User: How can a nanobody grip a surface where greasy side chains sit among charged and polar ones? Covering the former sheds water favorably, but burying the latter without partners is costly. The site is on an archaeal DUF424 domain-containing protein.

Target sequence: MYLKIHKKQGEAVVAACDRELLGKTLSEGEMEFEVLEKFYGGDLADISRLPAVICEATIANLIGNKVVEKAVEGGFVEKDKIIEIAGVKHAQVIVI

Starting nanobody: EVQLVESGGGLVQAGGSLRLSCVASGIKARSNPGAWYRQPPGNERDWVATIILWLPQYADSVKGRFTVSRDNAKNTLYLQMNSLEPEDTATYYCWDIQEFIWGQGTLVTVSS

Predicted starting complex, target first:
Amino acid sequence: MYLKIHKKQGEAVVAACDRELLGKTLSEGEMEFEVLEKFYGGDLADISRLPAVICEATIANLIGNKVVEKAVEGGFVEKDKIIEIAGVKHAQVIVI
Amino acid sequence: EVQLVESGGGLVQAGGSLRLSCVASGIKARSNPGAWYRQPPGNERDWVATIILWLPQYADSVKGRFTVSRDNAKNTLYLQMNSLEPEDTATYYCWDIQEFIWGQGTLVTVSS
């Protein structure tokens, strides 16, 4: 997965996406979602790190079936809080 | 260059309502995540609400009273605040999560 941690003034926003999604635009009908490189384009990291980085975050913004399913396995995301666009899962975890 | 401009703040009596707007410029109209935060006088900035596409999430302190929404055609994020209490007094900021940018804030004062 690509993983970027944005820190400003006590906020920690984790942006994670599946490796294949970076820089892509997902489209479904009138809906478009851009997987922005400046937001998600951090380090290429092992998906096993995802639970730990979510625990440290104020917000975790996750795009991709692999990263979202990993967050569900860890108990961070309820299945009814997952949005799909173009077959790709998107979820956001609000920790505080 | 991306800019966010909040408006709609003001003075309101307890039990009243206000609707805040946040207009984004310099970005493509898209269904990206938006958020509202607030900073009470002399305190840290607190999360209020977030919206992903059509799915809103709220802080417990505002659930059932505040509603976040987005008009993607106008690139505008809204916060409808009902049943306002003096504890809701704060400067309200909109946040574009993906652009990682704050607005200038709009002051809301709730008097008893």

Reply: It has to match both shape and polarity across the target's strands, nearby loops and a short helical stretch. All structures and outcomes discussed here come from computation, not measurement. Each step mutates the template, meaning the best binder so far. Residues are numbered sequentially along each chain, not by an antibody scheme.

User: The first step changes binder Ile52 to Ser and Leu55 to Asp, both in CDR2. Ile52 rests against target Ile83, His90 and Gln92, and Leu55 against Lys81 and Ile83. What happens?

Reply: The pair is predicted to be tolerated, with no real gain, so the template stays. Ser52 hydrogen-bonds to target His90 and touches Gln92, while Asp55 keeps contact with target Ile83. The new polar bond may offset lost packing.

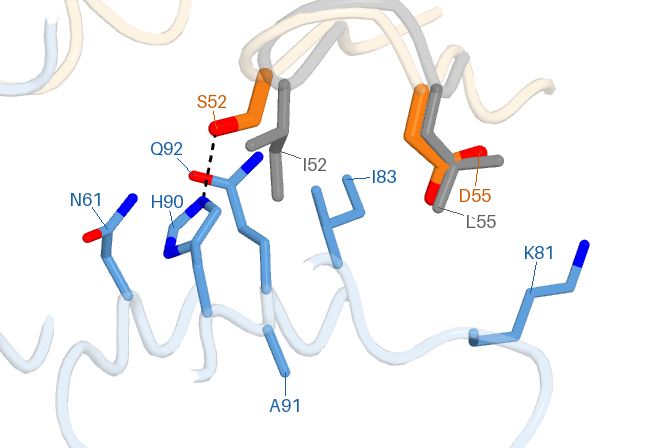
Ile52 to Ser and Leu55 to Asp near target Lys81, Ile83 and His90, with old side chains gray, new ones orange and target residues blue. Here and below, any dashes link polar atoms that lie close in one sampled model; the text counts only contacts that most of the models share.

User: What about Leu55 to Tyr alone, at that contact with target Lys81 and Ile83?

Reply: This is predicted to be damaging. No reliable bound arrangement emerges, so the cause is uncertain, though the ring may be too bulky there.

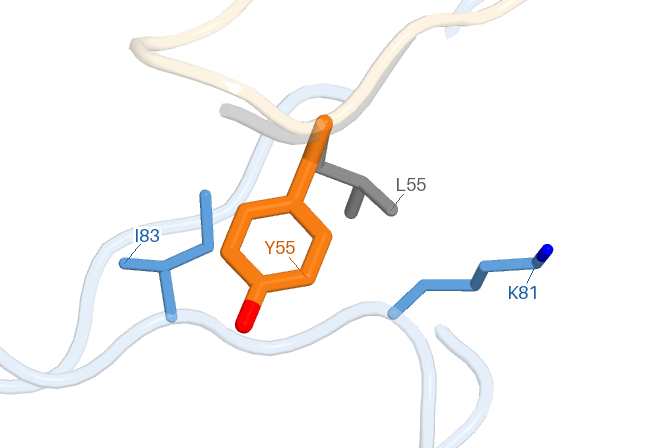
Leu55 to Tyr, overlaid on the earlier design's pose, beside target Lys81 and Ile83.

User: And Ile52 to Tyr, where the isoleucine meets target Ile83, His90 and Gln92?

Reply: The mutation is predicted to be advantageous and enters the template. Tyr52 keeps those neighbors, reaches target Phe33 and hydrogen-bonds to His90. Combining broad packing with a polar bond probably outweighs the contacts that CDR3 loses with target Phe33 and Phe39.

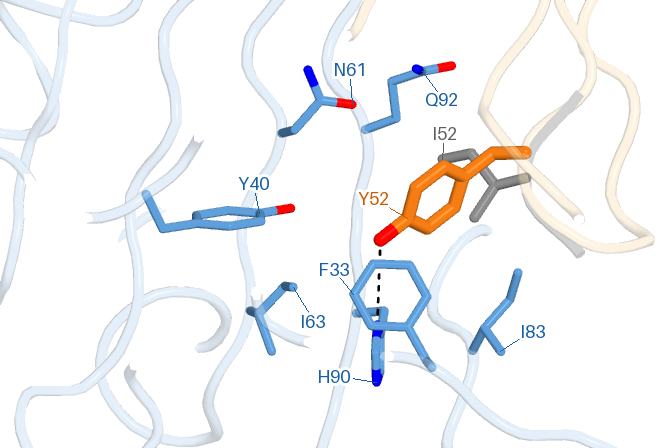
Ile52 to Tyr among target Phe33, Ile83, His90 and Gln92.

User: In CDR1, Asn32 has no consistent partner, and Pro33 only grazes target Asn61 and Gln92. How do Asn32 to Tyr and Pro33 to Ser fare?

Reply: Together they are predicted to be strongly advantageous, and both are carried forward. Tyr32 lies against target Phe33 and hydrogen-bonds to the backbone of Glu34. Ser33 just brushes target Gln92, and binder Glu99 loses its salt bridge to target Lys38. The tyrosine's new grip is a plausible explanation, but this step cannot separate the two mutations.

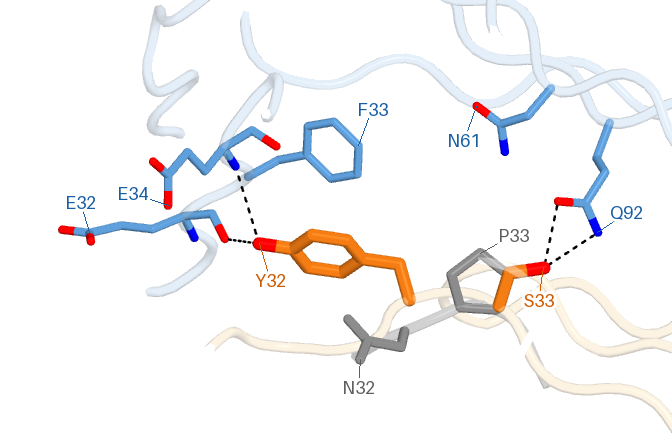
Asn32 to Tyr and Pro33 to Ser with target Phe33, Glu34, Asn61 and Gln92.

User: Binder Trp54 covers target Met31 and Ile83, while Gln98 in CDR3 leans on target Phe39. What follows from Trp54 to Tyr with Gln98 to Glu?

Reply: The prediction is that this is severely damaging. Tyr54 retains target Met31 but loses Ile83, and Glu98 still meets target Phe39. Reduced hydrophobic cover or a charge beside a ring could be responsible, despite gains elsewhere that include the restored salt bridge to target Lys38.

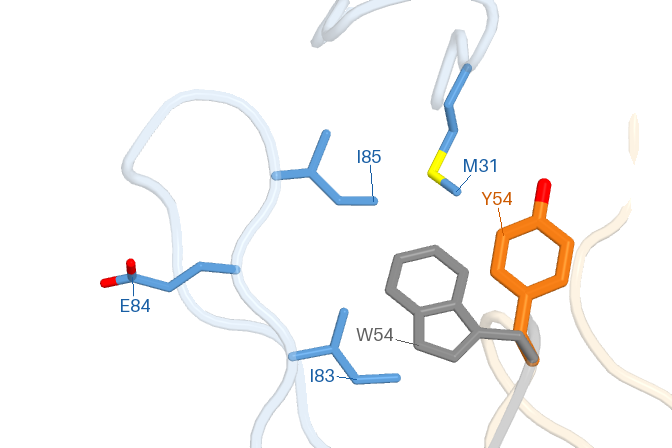
Trp54 to Tyr beside target Met31, Ile83 and Ile85.

User: In the template, Leu53 of CDR2 nestles among target Phe33, Ile83 and Ile85. What does Leu53 to Lys do?

Reply: It is predicted to be very damaging, and the binder cannot be placed with confidence. These nonpolar neighbors would probably offer a charged amine little in exchange for the water it gives up.

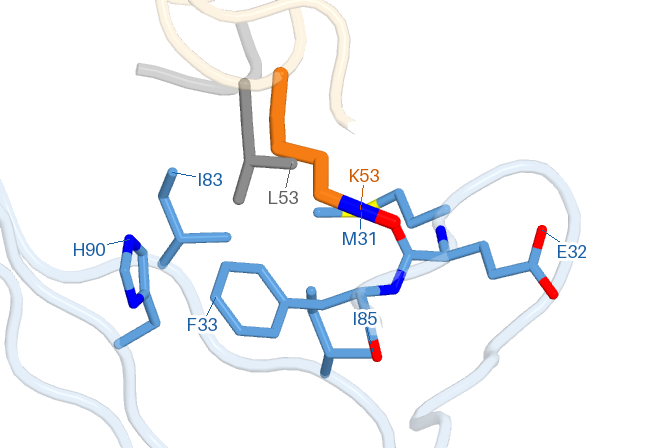
Leu53 to Lys among target Met31, Phe33, Ile83 and Ile85.

User: Suppose a step combines Tyr32 to Phe, Tyr52 to Leu and Ile97 to Leu. Both tyrosines touch target Phe33, and they bond to the Glu34 backbone and His90, respectively. Ile97 in CDR3 contacts target Val13 and Ile59.

Reply: That combination is predicted to be highly damaging, leaving no dependable pose. Both hydroxyls and one ring disappear while a branched side chain changes shape, so the blame cannot be assigned to any one mutation.

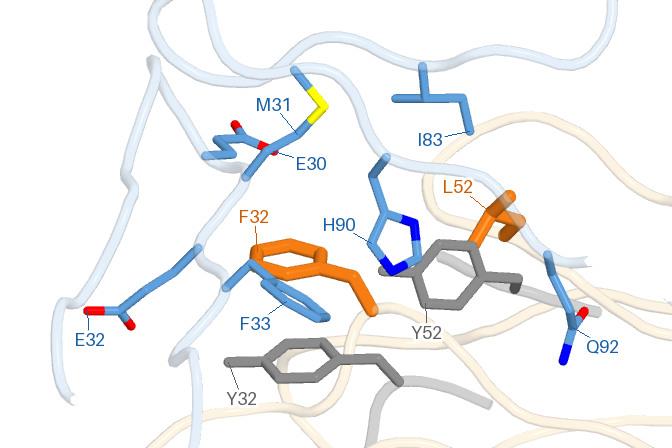
Tyr52 to Leu and Tyr32 to Phe near target Phe33, His90 and Gln92.

User: How about Tyr52 to Phe with Glu99 to Leu? Tyr52 touches target Phe33, His90 and Gln92, while Glu99 in CDR3 currently has no stable contact.

Reply: A damaging effect is predicted. Phe52 keeps those neighbors and adds target Asn61 and Ala91, but lacks the bond to His90. Leu99 finds no lasting partner. The missing hydroxyl or the missing charge could matter, and the contacts do not settle which.

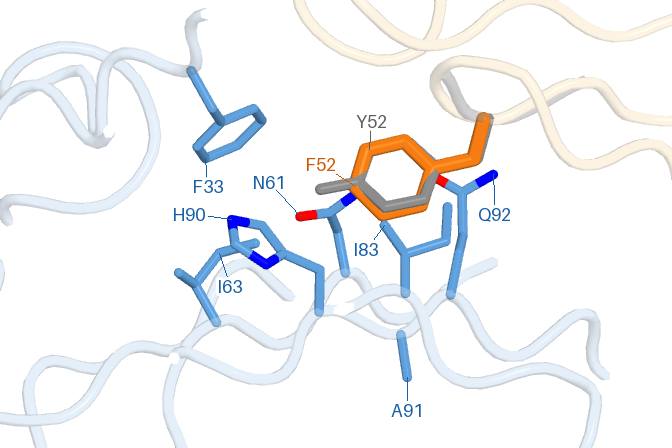
Tyr52 to Phe surrounded by target Phe33, Asn61, His90, Ala91 and Gln92.

User: What does Gln98 to Glu do by itself, where the glutamine meets target Phe39?

Reply: In this template it is predicted to be severely damaging, with no trustworthy bound structure. The shape hardly changes, so the likely cost is a charge left without a suitable partner in this setting. That may also account for its earlier result alongside Trp54 to Tyr.

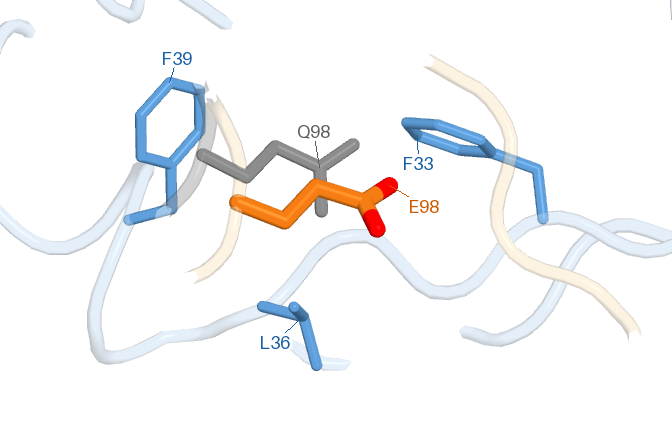
Gln98 to Glu near target Phe33, Leu36 and Phe39.

User: Consider Tyr52 to Phe with Trp54 to Tyr. The tyrosine bonds to target His90, and the tryptophan lies over target Met31 and Ile83.

Reply: These are predicted to be tolerated, leaving the template unchanged. Phe52 packs broadly around target Phe33, His90 and Gln92, and Tyr54 keeps both of the tryptophan's partners. Aromatic packing seems sufficient here. That casts some suspicion on Glu99 to Leu in the earlier pair, without isolating it.

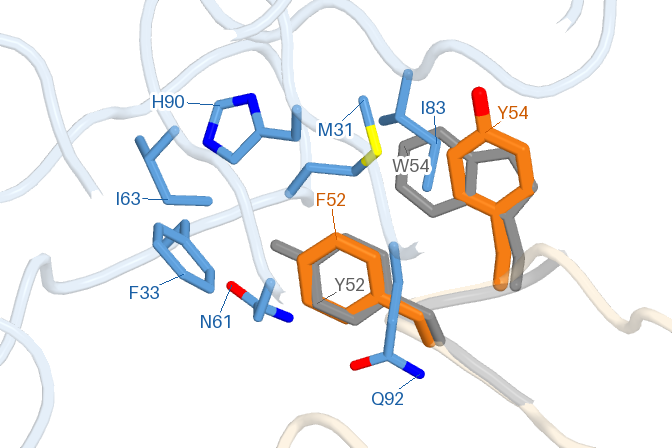
Tyr52 to Phe and Trp54 to Tyr with target Met31, Phe33, Ile83 and His90.

User: And Tyr52 to Arg with Leu55 to Tyr? The former position faces target Phe33, His90 and Gln92, the latter Lys81 and Ile83.

Reply: This step is predicted to be very damaging, and no convincing complex results. Tyr55 is already unfavorable alone in an earlier template, and arginine may add the cost of burying a charge.

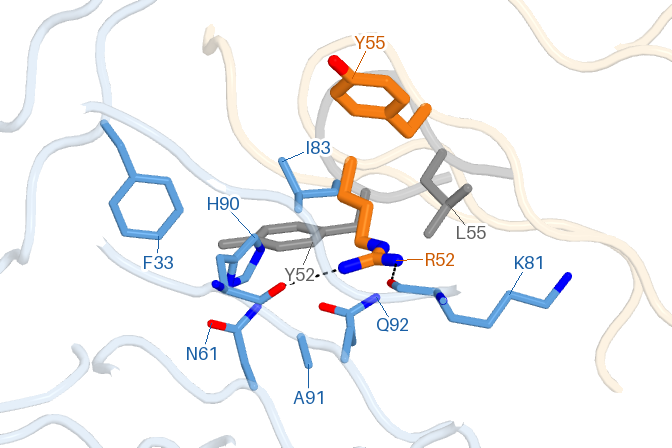
Tyr52 to Arg and Leu55 to Tyr near target Phe33, Lys81, Ile83 and His90.

User: Binder Ser33 makes only glancing contact with target Gln92. What is expected of Ser33 to Gly?

Reply: It is predicted to be strongly damaging, with the binder's placement left uncertain. So faint a contact does not explain the result. Glycine may loosen CDR1, which also carries Tyr32.

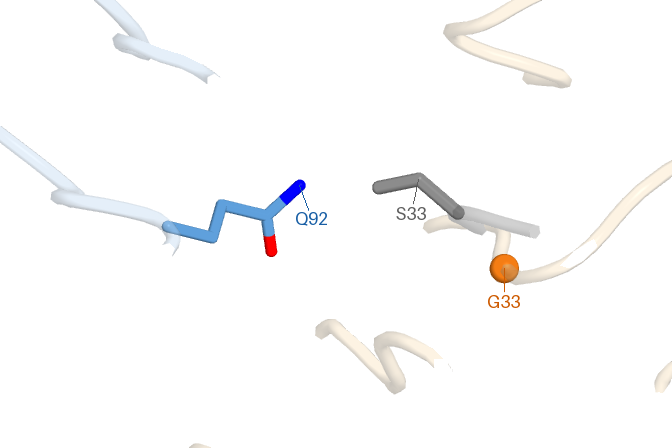
Ser33 to Gly beside target Gln92.

User: Take Tyr52 to Asn with Phe100 to Asp. Tyr52 meets target Phe33, His90 and Gln92, and Phe100 in CDR3 spans target His6, Lys8, Glu11 and Val13.

Reply: The pair is predicted to be highly damaging. Asn52 still bonds to target His90 but loses Phe33, and Asp100 trades the ring's packing for a salt bridge to target Lys8. Binder Gln57, Trp95 and Ile97 also lose contacts. Polar links apparently cannot replace the surface these rings cover together.

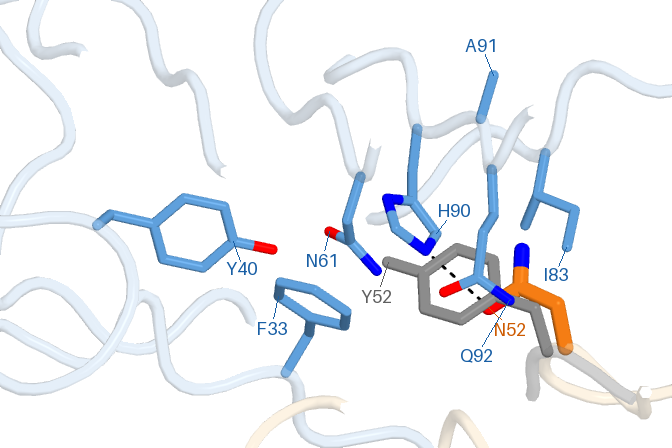
Tyr52 to Asn among target Phe33, His90 and Gln92.

User: What of Arg30 to Leu, Leu53 to Ile and Gln98 to Glu together? Arg30 in CDR1 skims target Glu32, Leu53 contacts target Phe33, Ile83 and Ile85, and Gln98 rests on target Phe39.

Reply: The set is predicted to be advantageous, and all three join the template. Leu30 has no persistent contact, while Ile53 sits against target Met31, Phe33 and Ile83. Glu98 keeps target Phe39, and both it and binder Ser33 now hydrogen-bond to target Asn61. That partner may explain why glutamate, damaging alone, is accommodated here, although no single mutation can take the credit.

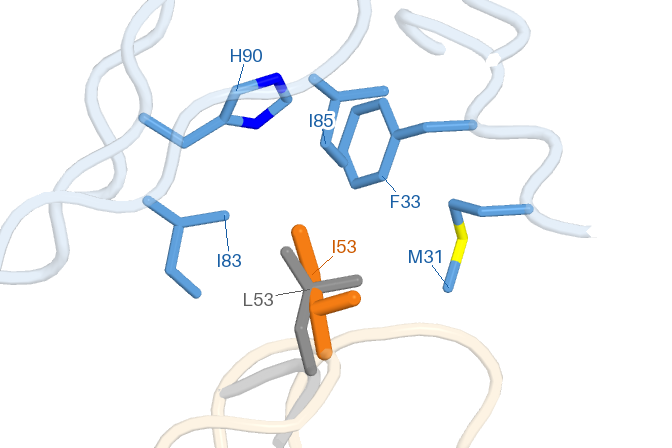
Leu53 to Ile among target Met31, Phe33, Ile83 and Ile85.

User: On this template, Tyr52 still touches target Phe33 and bonds to His90, and Trp54 covers target Met31, Ile83 and Ile85. How do Tyr52 to Phe and Trp54 to Tyr compare now?

Reply: Again they are predicted to be tolerated, and the template stays. Phe52 contacts target His90, Ala91 and Gln92, and Tyr54 keeps target Met31 and Ile83. Binder Ile53 loses target Met31, and Glu98 loses its bond to target Asn61, so that bond is unlikely to be the whole explanation for the preceding gain.

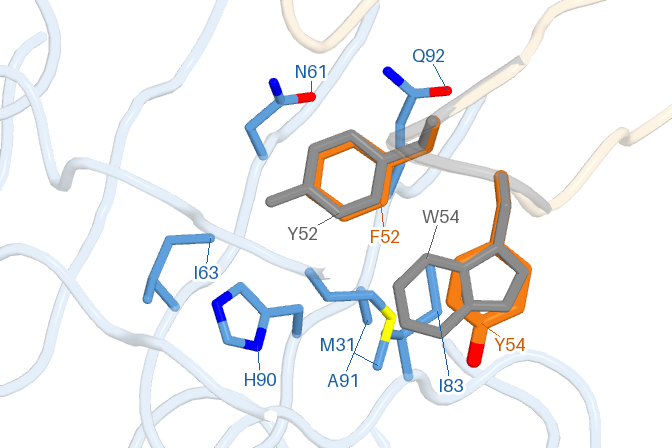
Tyr52 to Phe and Trp54 to Tyr beside target Met31, Ile83, His90 and Gln92.

User: What about Tyr32 to Ser with Tyr52 to Lys? Tyr32 engages target Phe33, Leu36 and the Glu34 backbone, while Tyr52 engages target Phe33, His90 and Gln92.

Reply: A severely damaging outcome is predicted, with no credible pose. Removing both rings from around target Phe33 probably dismantles central packing, and lysine may bring an unpaired charge.

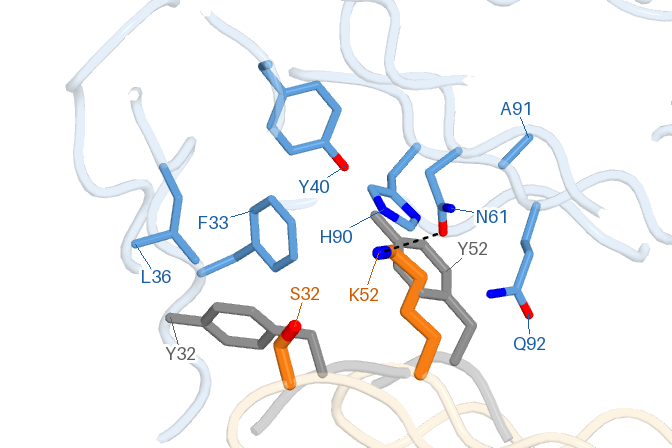
Tyr52 to Lys and Tyr32 to Ser near target Phe33, Leu36, His90 and Gln92.

User: Which design comes out best overall?

Reply: It is the template carrying Arg30 to Leu, Asn32 to Tyr, Pro33 to Ser, Ile52 to Tyr, Leu53 to Ile and Gln98 to Glu. Its predicted binding is far better than that of the starting nanobody, and its interface is modelled with confidence.

Final sequence: EVQLVESGGGLVQAGGSLRLSCVASGIKALSYSGAWYRQPPGNERDWVATIYIWLPQYADSVKGRFTVSRDNAKNTLYLQMNSLEPEDTATYYCWDIEEFIWGQGTLVTVSS

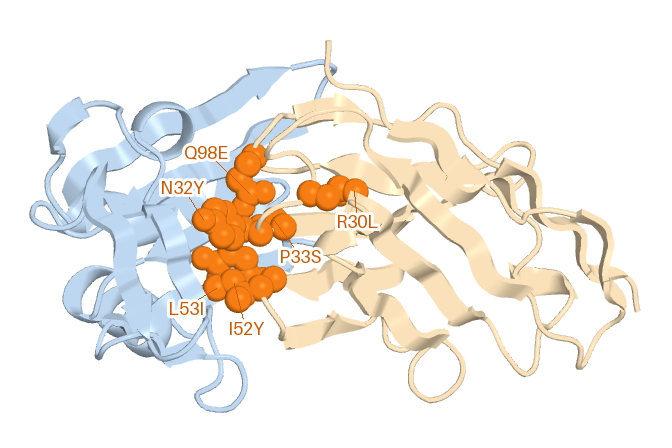
The whole final complex, with the target pale blue, the binder pale orange and side chains that differ from the start as orange spheres.

User: So what does this target want from a binder?

Reply: The predictions favor aromatic rings at binder positions 32 and 52, around target Phe33. Tyrosine supplies hydrogen bonds at both, though Phe52 is tolerated alongside Tyr54. Over target Met31 and Ile83, they favor a branched hydrophobic residue at binder position 53 and an aromatic one at 54, with leucine retained at 55.

Further packing in the model comes from binder Phe100, Trp95 and Ile97 around target Val13, and from framework Trp47 on target Ile94 and Ile96. Polar groups complete the fit: binder Ser33 bonds to target Asn61 and Gln92, binder Gln57 to the backbone of target Gln92, and binder Glu99 pairs with target Lys38.

In the binder, the predictions argue against lysine at 53, tyrosine at 55, glycine at 33, and combinations that replace the rings at 32, 52 or 100 with nonaromatic side chains. Glu98 is favored only in company with Leu30 and Ile53, so a charge at this interface is best judged together with the mutations around it.